Researcher: The target is the ParE toxin of a parDE type II toxin-antitoxin system from Spirochaetaceae.

Target sequence: MNYGLEIHYAVGDDLENGRLSYEQLRQGLGDELFAEVYSTMTRLQDNPLLFQKRYGEFRIVVTKRFQYKIVYRVEEEKVYVIAVSHPRQHPTAWMERIE

Starting minibinder: DEEQEKALEEFEKLAEEVEELIEEAAELVEEKAKSPEQLKEYKQIVKDSRKILREAQREVRKNGSVGILRLLSYALREAANALKEIIAQ

Folding the sequences together gives this model.
């Protein structure tokens, strides 16, 4: 792992809202969402420059199965994740989290 | 919050388990590896597991929400499984 991981305060609610939504569809599906999100974050910690900048220094990766958007920026020694967004959320809702 | 408290207890249990598995696996990597490539892989797994544990504990101290606790407990379970695989080789 080449980079550390730092997570914005609001991402906890992003994750739990996603988990609860998918658990309502099928027991265990929320855990599968978390597995995919973590796996994707691990890929970013190894190679965070794979995805182009979309808004200033922020980049977006879309997960393969659940199509969740992980919004992040690359810092010298860490990946800073600012959002983990459901695919139907407004594409710029996370921008309110930028100081 | 009862759900947050349960998630925290599970996280702390996993963190303790991972800490113990790191120590055990680190002592066994040279014995268990069957090639120079596998030795390098095992050493990297141990190194990454230490980083995962340290960073997970730091993030939980900063933000102990249920979603963060569950995500990082998943990370610790993954680390534990990789370490157990080395030990069982």
């Amino acid at each position: 792992m080449n980079y550390g991981l730092e997570i914005h305060y609001a991402v906890g609610d992003d994750l739990e809202n996603g988990r609860l939504s998918y658990e309502q569809l099928r027991q265990g599906l929320g855990d599968e969402l978390f597995a995919e999100v973590y796996s994707t974050m691990t890929r970013l910690q190894d190679n965070p420059l794979l995805f182009q900048k979309r808004y200033g220094e922020f980049r977006i990766v879309v997960t393969k199965r659940f199509q969740y958007k992980i919004v992040y920026r690359v810092e010298e020694e860490k990946v800073y994740v600012i959002a983990v967004s459901h695919p139907r959320q407004h594409p710029t809702a996370w921008m309110e989290r930028i100081e | 919050d009862e759900e947050q408290e349960k998630a925290l207890e599970e996280f702390e249990k996993l963190a303790e388990e991972v800490e113990e598995l790191i120590e055990e696996a680190a002592e066994l990597v040279e014995e268990k590896a069957k090639s120079p490539e596998q030795l390098k892989e095992y050493k990297q797994i141990v190194k990454d597991s230490r980083k995962i544990l340290r960073e997970a504990q730091r993030e939980v101290r900063k933000n102990g929400s249920v979603g963060i606790l569950r995500l990082l407990s998943y990370a610790l379970r993954e680390a534990a499984n990789a370490l157990k695989e080395i030990i069982a080789q």

Modeller: Every structure and every effect on binding here is predicted, not measured.

Researcher: What does K6E/I68M do to the binder?

Modeller: Computed binding goes down. Position 6, in helix 1, has no steady target contact either way. In helix 3, Met68 adds target Ile7 to the existing contact with Gly12, but binder Glu59 loses its hydrogen bond to the Ile7 backbone, which may outweigh the gain. The starting design remains the parent.

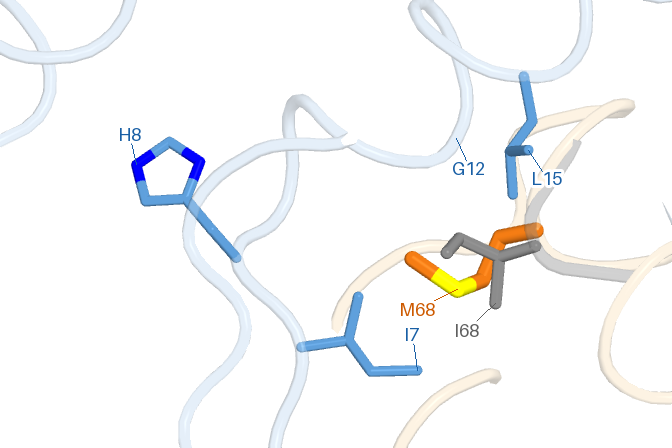
I68M beside target Ile7 and Gly12, with the old side chain gray, the new one orange and target residues blue. Throughout, dashed lines are the polar contacts of just the one model drawn; the text counts only contacts that most of the models share.

Researcher: And Q44V/D48I, in helix 2?

Modeller: Predicted affinity is much lower. Asp48 rests against target Met1 and hydrogen-bonds to its backbone, while Gln44 grazes it. Neither hydrophobic replacement keeps contact, and neither side chain could supply that bond.

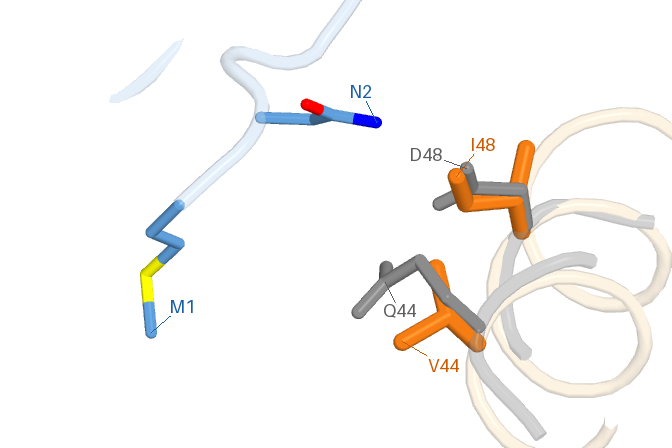
Q44V/D48I beside target Met1 and Asn2.

Researcher: What about K51Q/E55D/N63Q?

Modeller: It comes out ahead in the prediction and becomes the parent. In helix 2, Gln51 and Asp55 gain hydrogen bonds to the backbone of target Tyr3 and Leu5, where their predecessors only touched the target. Loop residue 63 shifts its backbone bond from target Tyr9 to Ile7. Polar side chains seem to suit this exposed backbone, though no single mutation can be credited.

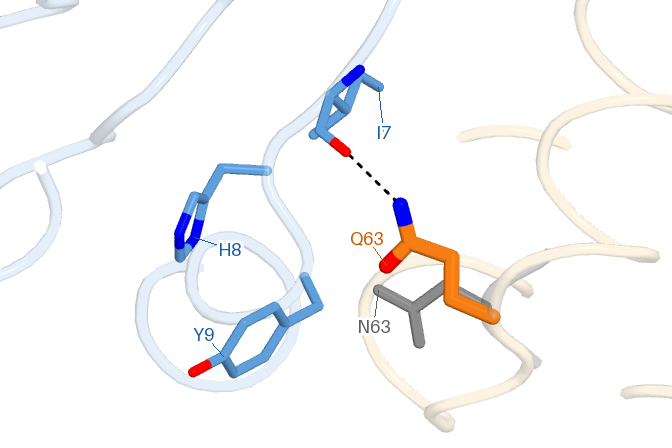
N63Q with target Ile7, His8 and Tyr9.

Researcher: How does V66K/I68S fare in helix 3?

Modeller: Predicted binding is reduced. Ile68 lies against target Ile7, Val11 and Gly12, a surface that serine only skims. Lys66 loses a faint contact with target Glu16, and binder Leu71 leaves target Tyr38 and Met41. Lost hydrophobic packing is a plausible cause.

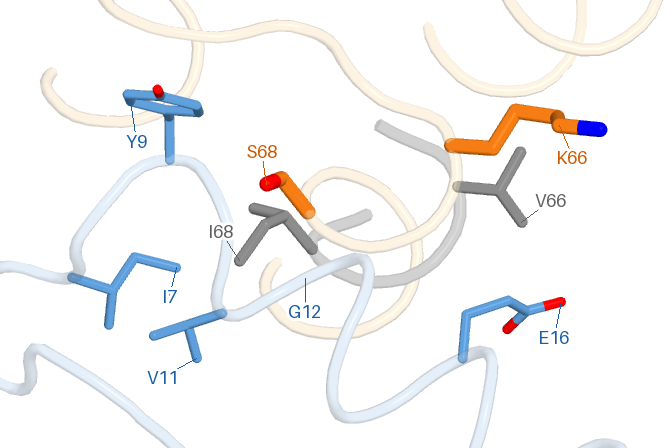
V66K/I68S near target Ile7, Val11, Gly12 and Glu16.

Researcher: And A75G, in the same helix?

Modeller: Computed binding goes up, so Gly75 is kept. Alanine sits against target Tyr38, which glycine hardly reaches. Removing the methyl may let the helix settle better, but the contacts alone don't explain the gain.

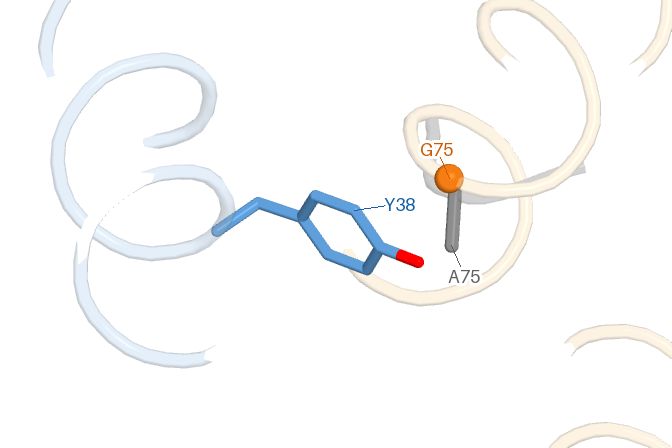
A75G next to target Tyr38.

Researcher: What does Q44K do?

Modeller: Predicted binding is essentially unchanged, and the parent stays. Lysine brushes target Met1, as glutamine does, and only just reaches target Asp46.

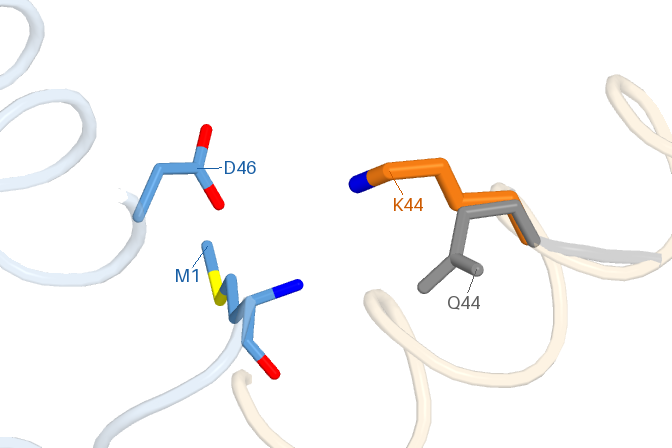
Q44K with target Met1 and Asp46.

Researcher: What about G67M, in helix 3?

Modeller: It is predicted to be very harmful. Gly67 lightly touches target Gly12, Leu15, Glu16 and Phe34. Methionine presses against these and Arg19, while binder Gln63 and Ile68 lose packing against target Tyr9 and Ile7, respectively. The side chain probably acts as a wedge where the helix needs to lie close.

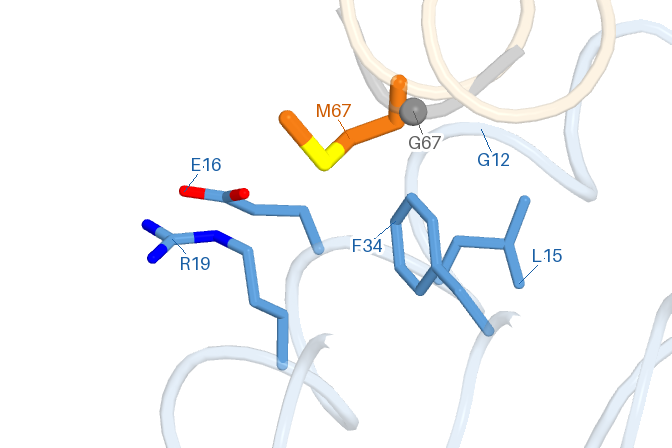
G67M among target Gly12, Leu15, Glu16, Arg19 and Phe34.

Researcher: And E5R/Q44K/E78L?

Modeller: This variant comes out behind in the prediction. Lys44 now forms a salt bridge with target Asp46, and Leu78, in helix 3, gains contact with target Tyr38. Position 5, in helix 1, stays off the interface. Binder Asp48 ends up near target Asp46, a possible repulsion, but the contacts give no clear explanation.

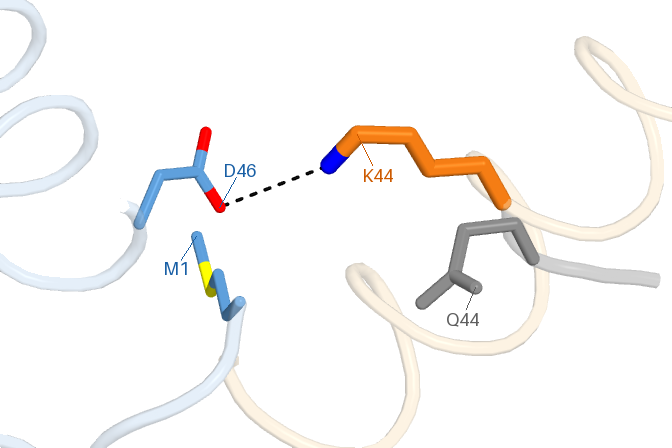
Q44K near target Met1 and Asp46.

Researcher: How about Q57E, in helix 2?

Modeller: It is predicted to be harmless, but isn't carried forward. Neither side chain makes steady contact with the target.

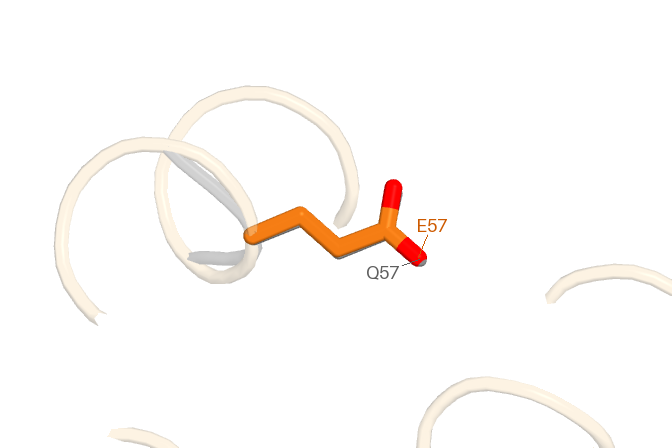
Q57E, with no target residue close enough to draw.

Researcher: What happens with D48E/Q63R?

Modeller: Predicted affinity is lower. Glu48 keeps the hold on target Met1 but brings its negative charge near target Asp46. Arg63 still lies against target Tyr9, yet loses glutamine's bond to the Ile7 backbone. Either mutation could be responsible.

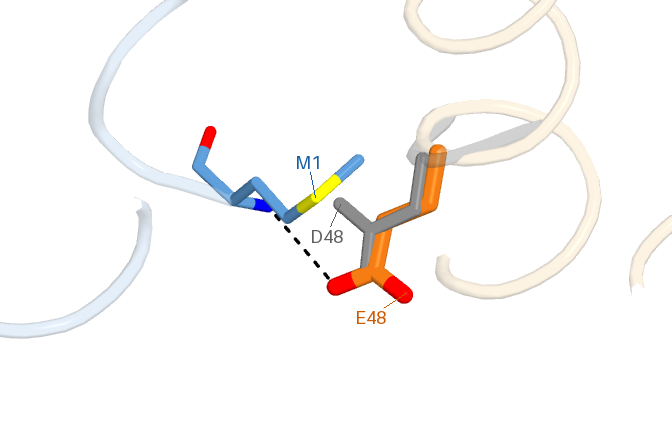
D48E beside target Met1.

Researcher: And K62L/Y74P?

Modeller: Computed binding goes down. Leu62, in helix 2, gives up the salt bridge to target Glu6, and Pro74 loses tyrosine's contacts with target Ala35 and Tyr38. Proline also lacks a backbone NH and may distort helix 3.

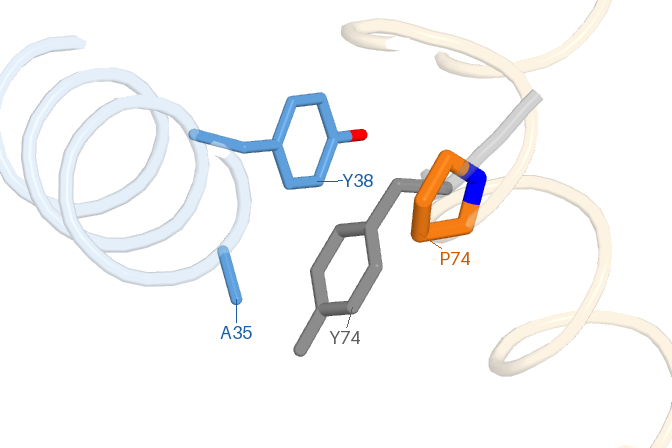
Y74P with target Ala35 and Tyr38.

Researcher: What about Y74A/E78L?

Modeller: Predicted binding is improved, making this the parent. Ala74 meets target Phe34 instead of Ala35 and Tyr38. Leu78 covers target Tyr38 and Ser39, where glutamate has no steady contact, and binder Ile52 also reaches Tyr38. Removing the bulky ring may let aliphatic side chains gather around the target's tyrosine, although neither mutation is seen alone.

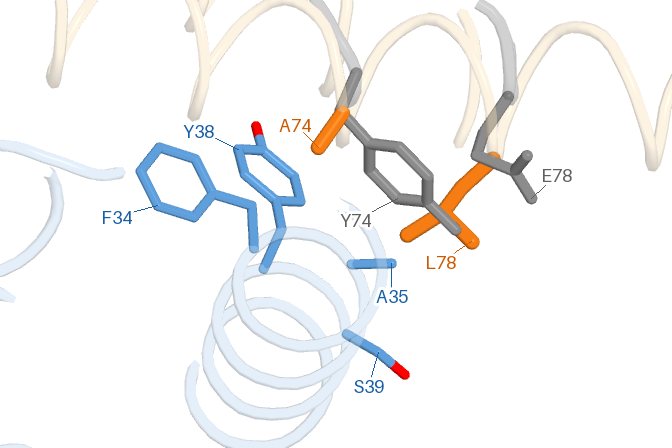
Y74A/E78L against target Phe34, Ala35, Tyr38 and Ser39.

Researcher: How does D48L/R70D/L72K do?

Modeller: It comes out far behind in the prediction, with no reliable placement from which to read new contacts. In the parent, Asp48 bonds to target Met1, while in helix 3 Arg70 pairs with target Glu16 and Leu72 grazes target Tyr38. Losing that bond, reversing a charge and putting a charge in a hydrophobic position could each contribute.

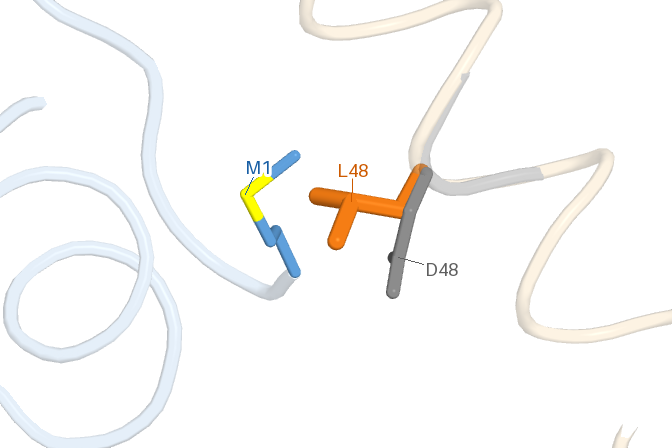
D48L near target Met1, with the variant laid onto the parent's pose.

Researcher: And I68M/L78G?

Modeller: Predicted affinity is about the same, so the parent stays. Gly78 loses target Tyr38 and Ser39, while Met68 adds target Ile7 and binder Gln63 engages target Tyr9. The changes may cancel, or Leu78's packing may matter little.

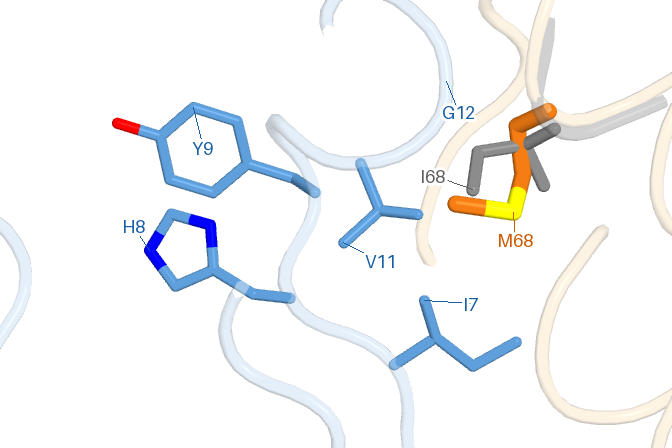
I68M near target Ile7, Tyr9 and Gly12.

Researcher: What does D48V/I52F/L72R do?

Modeller: Computed binding goes down sharply, and the modelled complex is too uncertain to assign contacts. Valine cannot make Asp48's hydrogen bond. Phenylalanine may crowd the spot where Ile52, in helix 2, meets target Met1 and Tyr38, and Arg72 adds bulk and charge nearby.

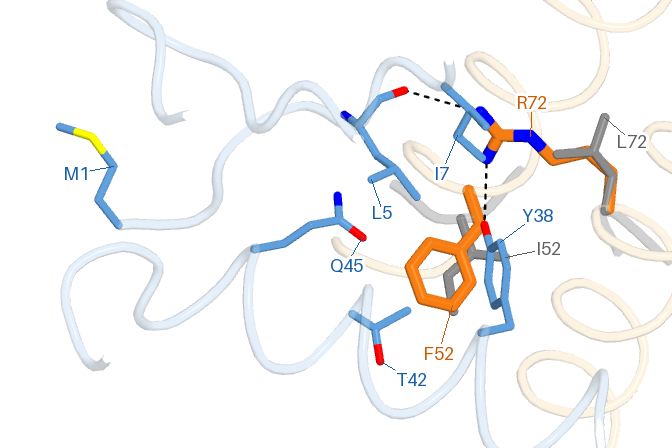
I52F/L72R with target Met1, Leu5, Tyr38 and Thr42.

Researcher: How about E59T, in helix 2?

Modeller: Predicted binding is roughly unchanged, and Glu59 stays. Threonine drops the contacts with target Glu6 and Ile7, including the backbone bond. Binder Gln51 regains its bond to target Tyr3 and Gln63 its packing against target Tyr9, perhaps compensating.

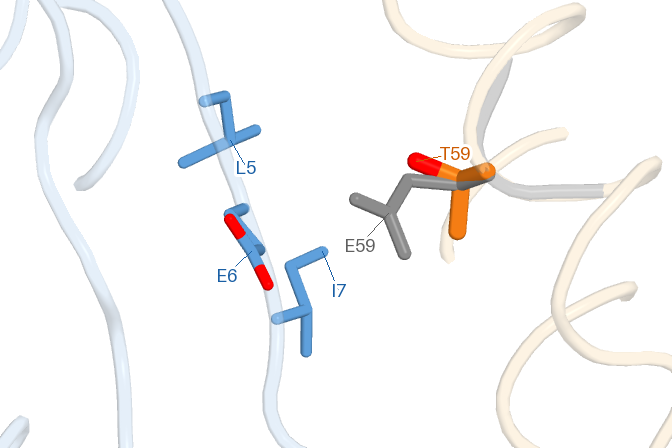
E59T beside target Leu5, Glu6 and Ile7.

Researcher: And I52W?

Modeller: Predicted affinity is far lower. Tryptophan keeps target Tyr38 and trades Met1 for Leu5 and Thr42, while binder Leu78 loses target Ser39. The large ring probably fits poorly despite its wider reach.

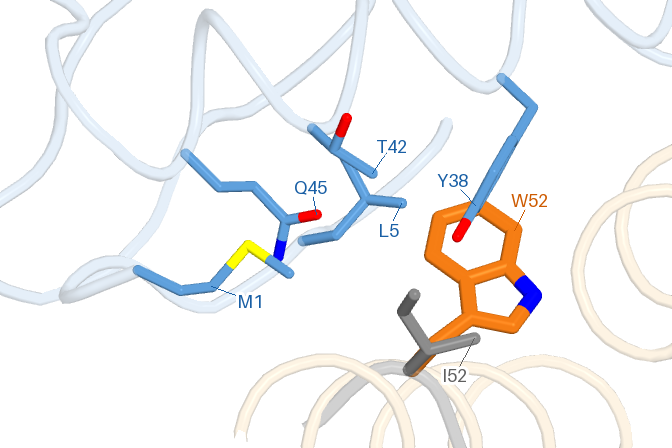
I52W among target Met1, Leu5, Tyr38 and Thr42.

Researcher: What about I52R/D55E/E59T?

Modeller: The combination is predicted to be harmful. Arg52 keeps target Tyr38 but loses Met1. Glu55 retains a hydrogen bond to target Gln45 and adds one to the Leu5 backbone, while Thr59 loses contact. Binder Leu78 slips from target Tyr38 and Ser39 to Ala35. Since E59T alone is about neutral, the other mutations are likelier causes.

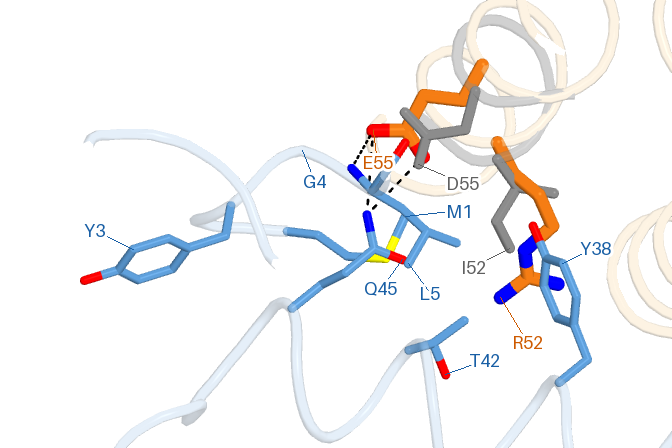
I52R/D55E with target Met1, Leu5, Tyr38 and Gln45.

Researcher: Which design is best overall?

Modeller: The one carrying K51Q/E55D/N63Q/Y74A/A75G/E78L. It comes out far ahead of the start in the prediction, with a confidently modelled interface.

Final sequence: DEEQEKALEEFEKLAEEVEELIEEAAELVEEKAKSPEQLKEYKQIVKDSRQILRDAQREVRKQGSVGILRLLSAGLRLAANALKEIIAQ

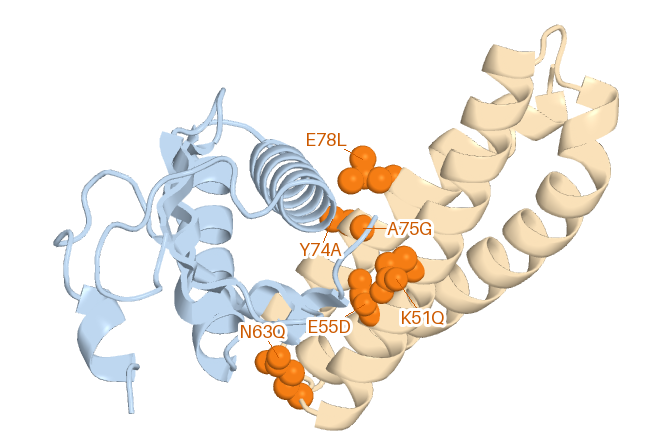
The final complex, with the target pale blue, the binder pale orange and side chains that differ from the start as orange spheres.

Researcher: What does this target want from a binder?

Modeller: The predictions favor polar side chains along the target's N-terminal stretch, from Met1 to Ile7: binder Asp48, Gln51, Asp55 and Gln63. Every variant replacing Asp48 falls behind, though always with other mutations present. Glu59 appears replaceable.

Against the target's helices, they favor moderately sized aliphatic residues. Binder Ile52 and Leu71 meet target Tyr38, and binder Ile68 covers target Gly12, with binder Arg70 pairing with target Glu16 alongside. Small residues suit binder positions 67 and 75, both glycine, and Ala74 is favored together with Leu78, whose own contribution is uncertain.

They argue against bulk at 67 and tryptophan at 52 and, from combined mutations only, against serine at 68, positive charge at 52 or 72, and proline at 74. Extra contact alone does not raise predicted affinity; leaving the helices room to fit seems to matter more.